# Minibinder Mutants Against the Flagellar Protein FliL

The target is the flagellar protein FliL; the sequence used may be only one domain of it.

Target sequence: MRKLTNMLVLIMLLGCGLSSSFHAQAEDGAPKDYAYFGFEPDIITNYISKQSKKIGYVRITMEIMVASPDHIAIIEHHAPLLRAAVVEVLGEQDELKVKSPTGKSEIRELCFETINRLLKEETGQELAVSLLFTKYIYH

Starting minibinder sequence: DEKEELRRALIPFSHIYPRKGKEIYLLSKRKGIDLKAGMKKLREKFKPVMKIRDEVFDEDEED

Predicted complex (target, then binder):
Amino acid sequence: MRKLTNMLVLIMLLGCGLSSSFHAQAEDGAPKDYAYFGFEPDIITNYISKQSKKIGYVRITMEIMVASPDHIAIIEHHAPLLRAAVVEVLGEQDELKVKSPTGKSEIRELCFETINRLLKEETGQELAVSLLFTKYIYH
Amino acid sequence: DEKEELRRALIPFSHIYPRKGKEIYLLSKRKGIDLKAGMKKLREKFKPVMKIRDEVFDEDEED
């Protein structure tokens, strides 16, 4: 009983200290100059639909969040590579995945990972902090 | 269903545009062509098609 209590106090102290250090660094030293790169024009692509006479398509406004405005020019330089890769990822997704909330999150994560893999290969850094689907409309 | 026929005709452009952009990117990397100028020419070439695309793939269109 006392040994378990001491372990919980120690874990709480470690967690609190780690959280305070991370939290304080995020509040004081956190990048407040986040910037966003949006693919223009936005992305419209088809997906595979096996049962519909109508073409399946999805329209996405996608924004890459970066830690500094200085990174925007770098993203812009590589954007034609990144756009082609993202369109390819989207074209490989089936209808059920495109049309589900869980599938949307998986697609976003896959696009994010693809973007950072290419940025690391081309620049040496994973420059994307986050990927946002500010518009995601399927038909 | 005229809109659906237009969508069907325009889908190849949704793949061609990013593919040509990547080609220009790779040429810039490999041969040092001006990426900015090449992408500007590509955007201008595709501008009429992109205008029609934006009308045909309306956000409010439902199947």

The structures and the binding outcomes described here all come from computation; none has been measured in the laboratory.

1. The first mutant combines F to I at position 46, R to Y at position 53 and D to N at position 54, all in the binder's second helix. Against the starting design, which serves as the baseline, it ranks worse and is not carried forward. In the baseline, R53 forms a salt bridge with target D42, hydrogen-bonds to that residue's backbone and rests against target I44; Y53 keeps only the I44 contact. D54 pairs with target R59, whereas N54 has no steady contact. Position 46 has none before or after. Losing two charge pairings probably contributes, though the three mutations cannot be separated.

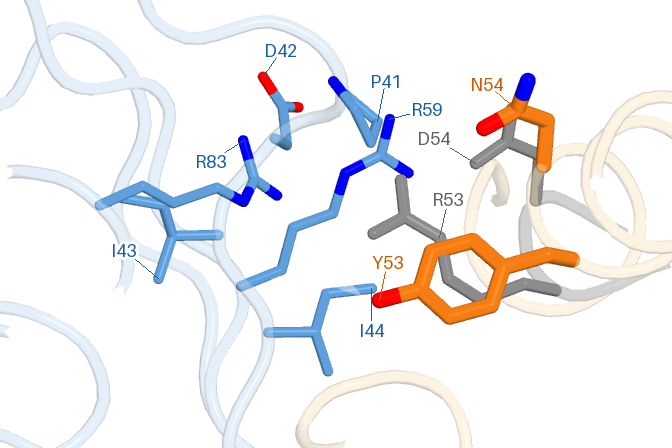
Close-up of R53Y and D54N near target residues D42, I44 and R59, with the old side chains in gray, the new ones in orange and the target's residues in blue. In every panel, a dashed line is a polar contact in that particular model; the text goes by what most predictions agree on, which may be fewer bonds.

2. The next mutant carries M to E at position 39, D to Y at position 58 and E to M at position 59, again in helix 2. Predicted binding is strongly reduced, and the baseline stands. There, M39 lies against target P80, E59 lies against target I137, and D58 only grazes target R59. The mutant yields no reliable docked arrangement, so its new contacts cannot be described. Placing a charged glutamate where methionine met nonpolar P80 may be part of the problem, but the mutations were made together and none can be singled out.

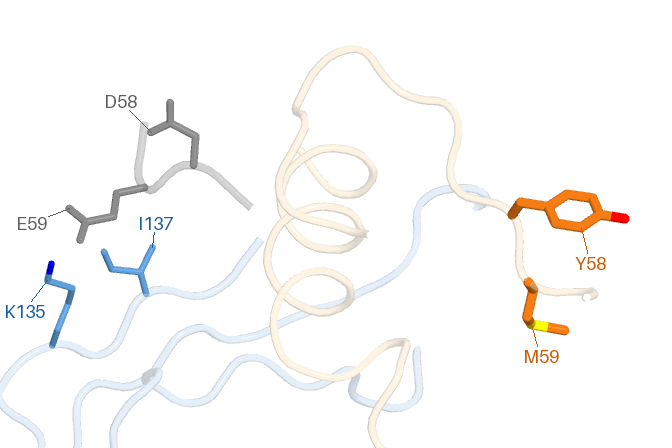
Close-up of E59M and D58Y, laid onto the baseline's pose, with target residues K135 and I137.

3. In helix 1, K becomes V at position 22 and Y becomes F at position 25, while E becomes R at position 62 in the loop near the binder's end. This mutant is strongly disfavored by the calculation, and the baseline is kept. K22 normally lies along target L81 and A84. Y25 hydrogen-bonds to target H78 and E122 and also covers H78 and L81. E62 has no steady contact. Phenylalanine keeps the aromatic ring but cannot make the tyrosine side chain's hydrogen bonds, a likely handicap. Whether that alone causes the loss of a dependable pose remains open.

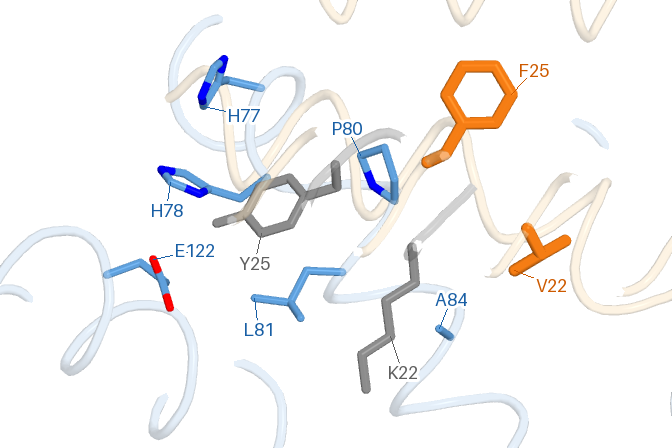
Close-up of Y25F and K22V, laid onto the baseline's pose, with target residues H78, L81, A84 and E122.

4. This mutant has a single mutation, F to H at position 57 in helix 2. Computed binding goes down sharply, and the baseline does not change. F57 sits against target I44 and Y57, a nonpolar residue and an aromatic one. Histidine is smaller and more polar, so it is probably a weaker partner for this patch. No trustworthy pose is predicted for the mutant, which leaves the contacts of H57 unknown.

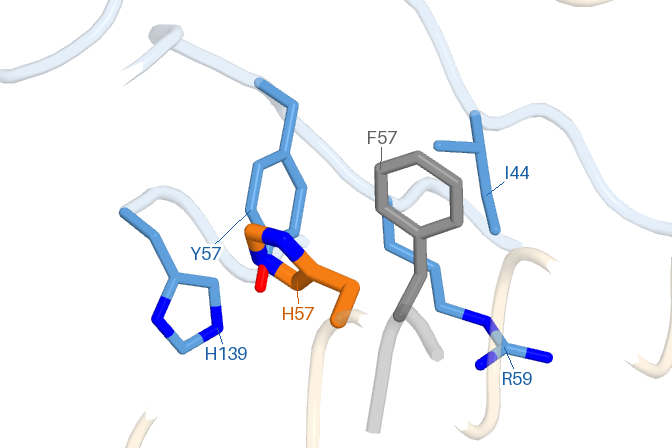
Close-up of F57H, laid onto the baseline's pose, with target residues I44, Y57 and R59.

5. Here Y becomes H at position 25 in helix 1, with nothing else altered. The mutant ranks far worse than the baseline, which is retained. Y25 combines hydrogen bonds to target H78 and E122 with broad contact against H78 and L81. Histidine can also hydrogen-bond, but it is smaller and less hydrophobic, so it may not fill both roles. The model finds no convincing placement for the mutant on the target.

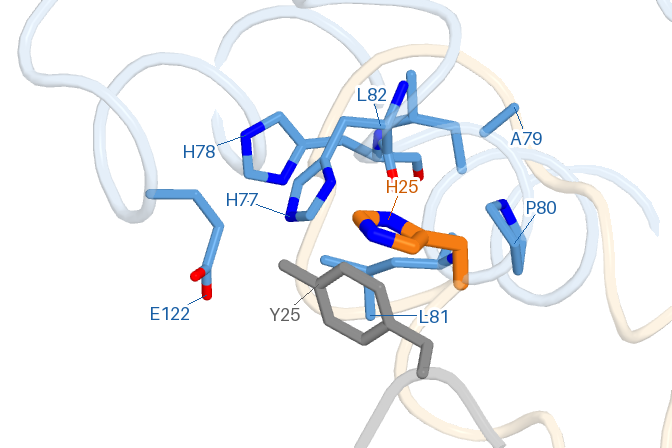
Close-up of Y25H, laid onto the baseline's pose, with target residues H78, L81 and E122.

6. Three mutations come together: E to D at position 4 in helix 1, R to H at position 53 in helix 2, and D to E at position 63 in the end loop. Predicted binding is reduced by a large margin, and the baseline remains. E4 makes only slight contact with target K54 and I55, and D63 makes no steady contact. R53 has the larger role, with its salt bridge to target D42. Histidine is mostly uncharged near neutral pH, so a weaker pairing with D42 is a reasonable suspicion, though not one this combination can prove. The docked pose is no longer defined.

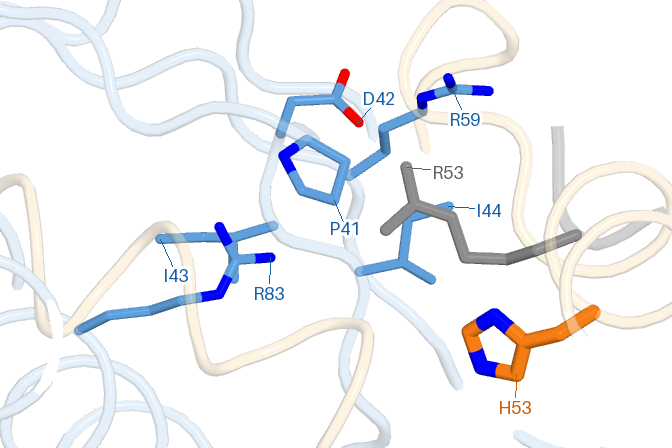
Close-up of R53H, laid onto the baseline's pose, with target residues D42, I44, R59 and R83.

7. At position 7 in helix 1, R is replaced by L. The change is heavily disfavored by the calculation, so the baseline carries on. R7 both hydrogen-bonds to target Y57 and lies against it. Leucine is nonpolar and cannot supply that hydrogen bond, which may explain part of the drop. With no firm pose for the mutant, any contact that L7 makes stays unknown.

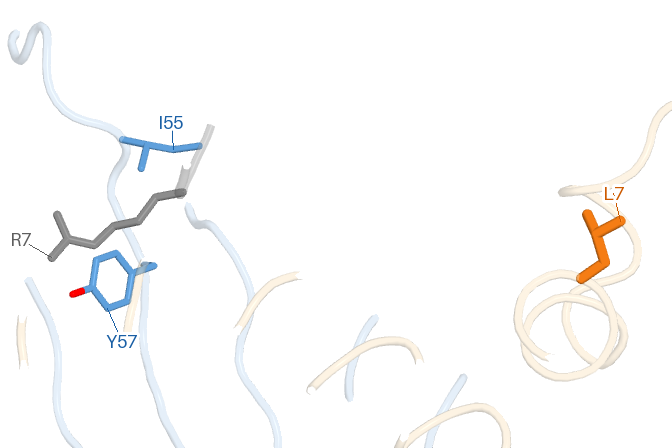
Close-up of R7L, laid onto the baseline's pose, with target residues I55 and Y57.

8. The mutations are H to D at position 15 in helix 1, F to Q at position 57 in helix 2 and E to H at position 62 in the end loop. Together they rank far worse, and the baseline holds. H15 hydrogen-bonds to target N46, F57 covers target I44 and Y57, and E62 is not in steady contact. Glutamine is polar and lacks an aromatic ring, so it probably suits the I44 and Y57 patch poorly. The contribution of D15 cannot be separated from it, and the mutant's pose is too uncertain to read contacts from.

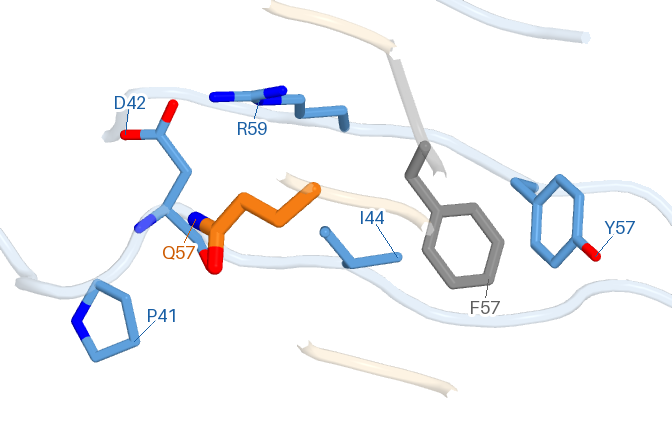
Close-up of F57Q with target residues I44, Y57 and R59.

9. S becomes N at position 14 in helix 1. Predicted binding is essentially unchanged, and the mutation is not carried forward. S14 sits at the edge of the interface, brushing target I44, T45 and V87. The larger N14 settles against I44, yet this extra contact brings no computed gain.

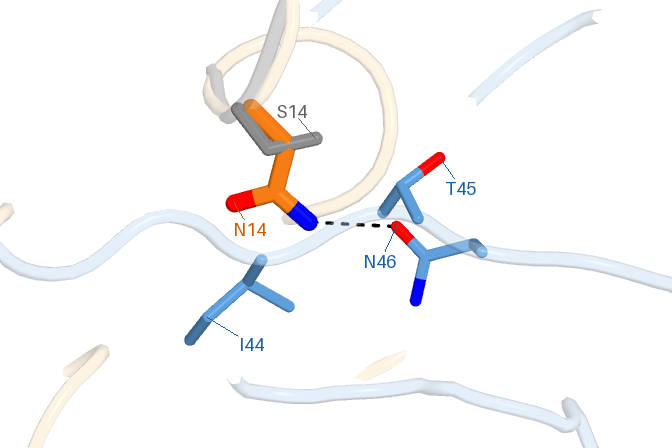
Close-up of S14N with target residues I44, T45 and N46.

10. R becomes Y at position 53, this time alone. Computed binding falls steeply, and the baseline is unchanged. The mutation removes the positive charge that pairs with target D42, a likely cost. The same substitution appears in the first mutant, where the drop is smaller and Y53 still touches target I44; here no stable pose emerges at all. The contacts do not explain that difference.

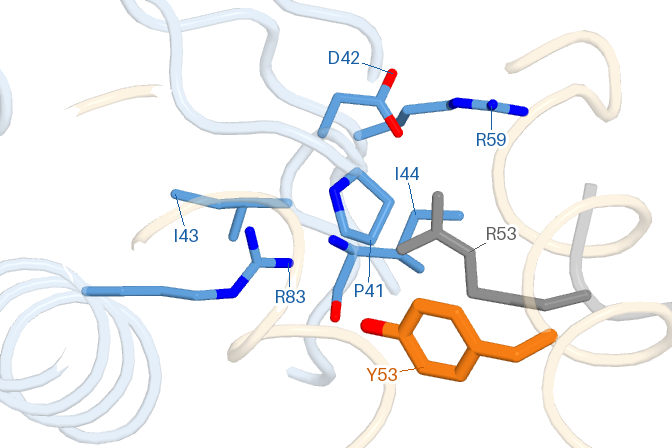
Close-up of R53Y, laid onto the baseline's pose, with target residues D42, I44, R59 and R83.

11. At position 22 in helix 1, K becomes R. The mutant ranks better and becomes the new baseline. Both side chains are long and positively charged, and both lie along target L81 and A84. Elsewhere, binder Y17 loses its contact with target P41. The listed contacts therefore do not account for the improvement.

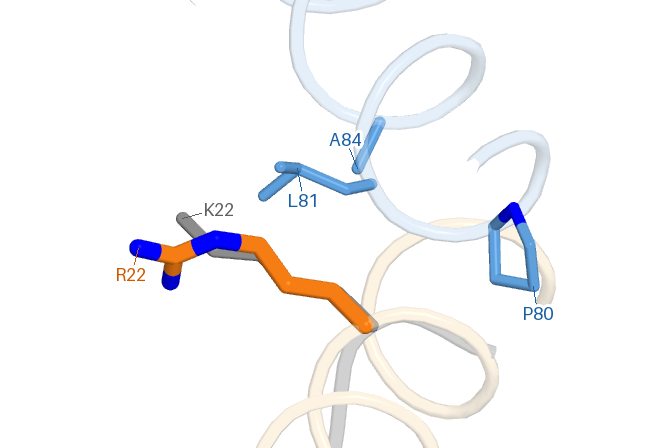
Close-up of K22R with target residues P80, L81 and A84.

12. Built on the R22 baseline, this mutant has R to W at position 8 in helix 1, with L to A at position 35 and F to M at position 57 in helix 2. It ranks far worse, and the R22 design remains the baseline. W8 still rests against target I55, as R8 did, and M57 still reaches target I44 and Y57. A35, however, no longer touches target H77, which L35 covered; alanine is probably too small. The salt bridge between binder R53 and target D42 also disappears. The blame cannot be assigned to one mutation.

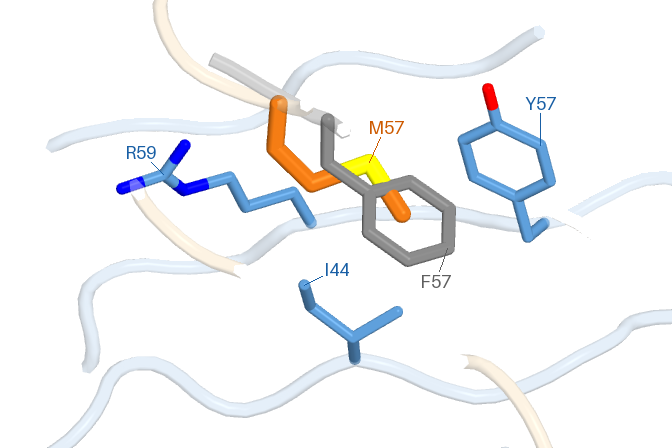
Close-up of F57M with target residues I44, Y57 and R59.

13. Three helix 1 mutations are combined: P to L at position 12, H to N at position 15 and K to Y at position 20. Predicted binding is improved, and this mutant replaces the baseline. N15 keeps the hydrogen bonds that H15 makes to target T45 and N46, so a smaller polar side chain appears sufficient there. Positions 12 and 20 have no steady target contact before or after. Elsewhere, binder I11 and D60 gain contacts with target Y57, and S14 gains one with I44. Which mutation brings the benefit is not resolved.

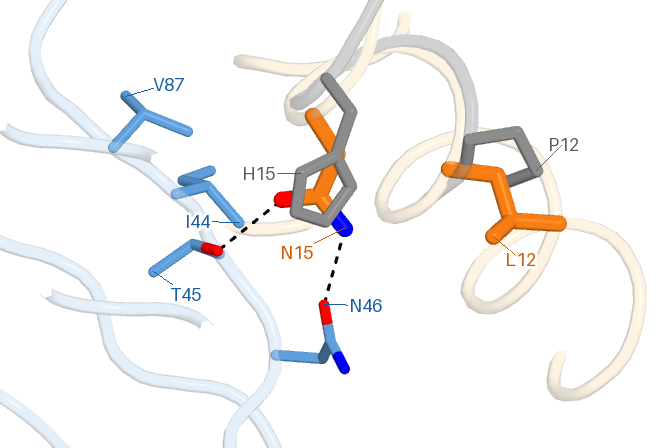
Close-up of H15N and P12L with target residues I44, T45, N46 and V87.

14. S becomes G at position 14. The outcome is about level with the baseline, which is kept. S14 now rests against target I44, and glycine, having no side chain to offer, gives that up. Meanwhile, binder Y17 gains contact with target P41 and R83, which may offset the loss.

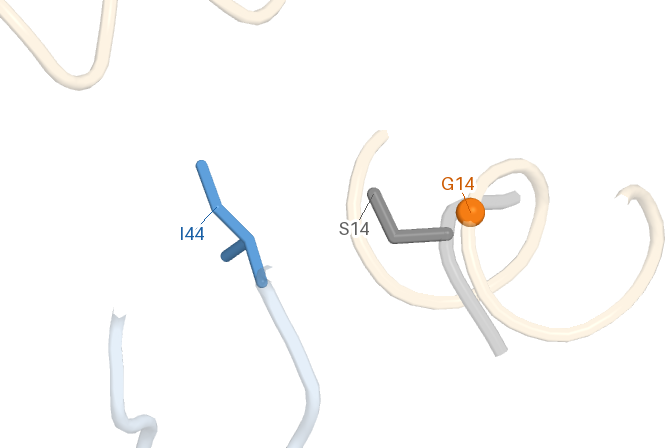
Close-up of S14G with target residue I44.

15. This mutant joins E to Q at position 4 and P to K at position 18, both in helix 1, with L to Y at position 35 in helix 2. The calculation strongly disfavors it, and the baseline persists. Q4 makes the same slight contact as E4. K18 keeps target A84 and V87 but loses R83, perhaps because two positive charges repel. Y35 still covers target H77 and adds contact with P80 and a hydrogen bond to the H77 backbone, so more contact at position 35 does not rescue the combination.

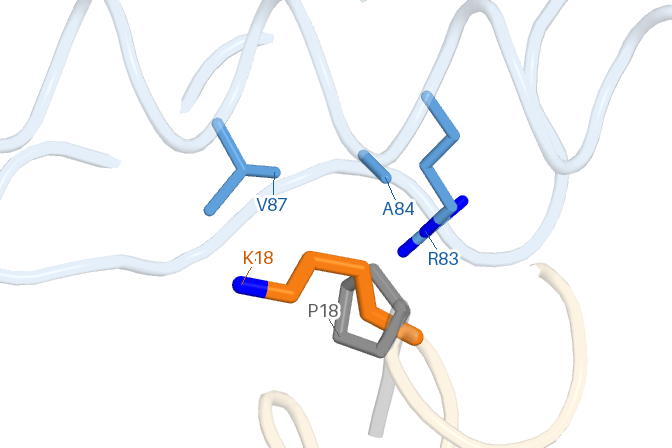
Close-up of P18K with target residues R83, A84 and V87.

16. I becomes P at position 11 in helix 1. Computed binding drops markedly, and the baseline stays in place. I11 touches target N46, I55 and Y57. P11 keeps N46 and picks up I44 and T45 but loses I55 and Y57; proline's smaller side chain may be one reason. Binder S14 and N15 also lose contacts with target I44 and N46.

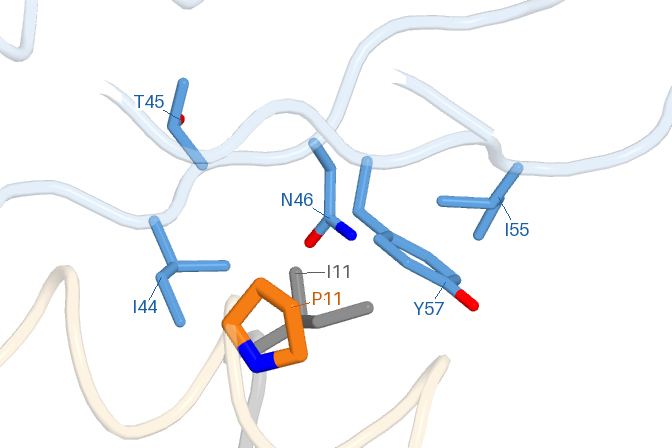
Close-up of I11P with target residues I44, N46, I55 and Y57.

17. The mutations are E to H at position 4 in helix 1, and D to N at position 54 and E to D at position 61 in helix 2. Predicted binding shows no real change, and the baseline is retained. N54 loses the salt bridge to target R59, but D61 keeps its own. The shorter D61 gives up the salt bridge to target K135, still touches I137 and gains a hydrogen bond to H139. These exchanges may roughly balance.

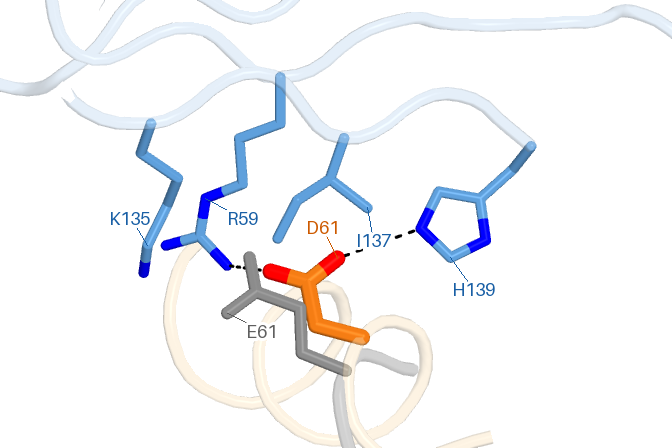
Close-up of E61D with target residues R59, K135, I137 and H139.

18. R becomes E at position 53. The mutant ranks far below the baseline, which is not replaced. R53 pairs with target D42 and touches P41 and I44. Glutamate reverses the charge and would probably be repelled by D42. Target R59 and R83 lie nearby, yet their positive charges do not rescue the mutant, whose pose is unreliable.

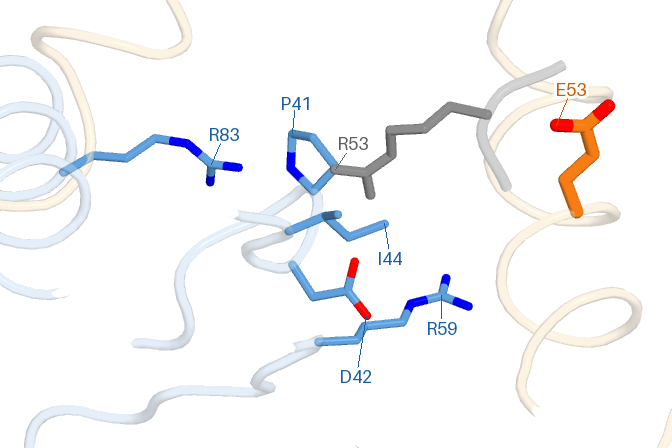
Close-up of R53E, laid onto the baseline's pose, with target residues D42, I44, R59 and R83.

The best design overall is the one from paragraph 13, which carries P12L, H15N, K20Y and K22R and is predicted to bind better than the starting design.

Final minibinder sequence: DEKEELRRALILFSNIYPRYGREIYLLSKRKGIDLKAGMKKLREKFKPVMKIRDEVFDEDEED

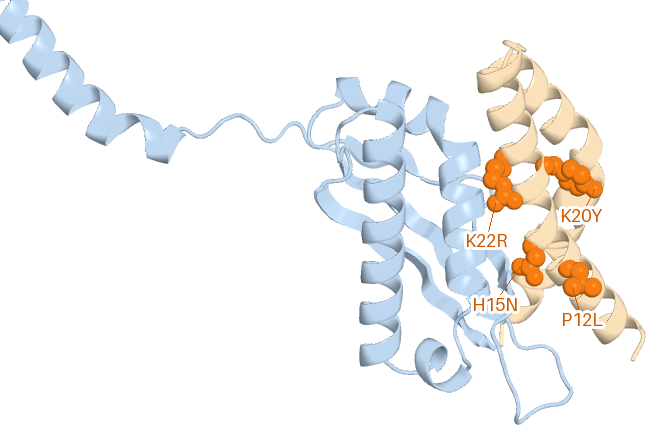
The whole final complex, with the target in pale blue, the binder in pale orange and the side chains that differ from the start as orange spheres.

What this target wants, as far as the predictions show, is a positive charge facing D42, with aromatic and hydrophobic side chains around it. At position 53 they favor arginine: tyrosine and glutamate each fail alone, and histidine fails in combination. Position 57 favors phenylalanine against I44 and Y57; histidine fails alone, while glutamine and methionine fail only in mixed mutants. Position 25 favors tyrosine, which joins an aromatic surface to hydrogen bonds with H78 and E122.

In helix 1, position 11 favors isoleucine over proline, and position 22 favors arginine over lysine beside L81 and A84. Arginine at position 7 matters in the starting design, but it was not retested in the final one. Position 15 accepts asparagine facing T45 and N46, while position 14 tolerates serine, asparagine or glycine. Leucine at position 35 looks worth keeping against H77, although its replacements were never tested alone. The acidic residues at positions 54 and 61 face R59, and their exchange for asparagine and aspartate in one combined mutant costs little.

The predictions advise against removing or reversing the charge at position 53, and against trading the aromatic residues at 25 and 57 for histidine. They also show that added contacts do not guarantee a better ranking. Whether any of these designs truly binds FliL remains unknown.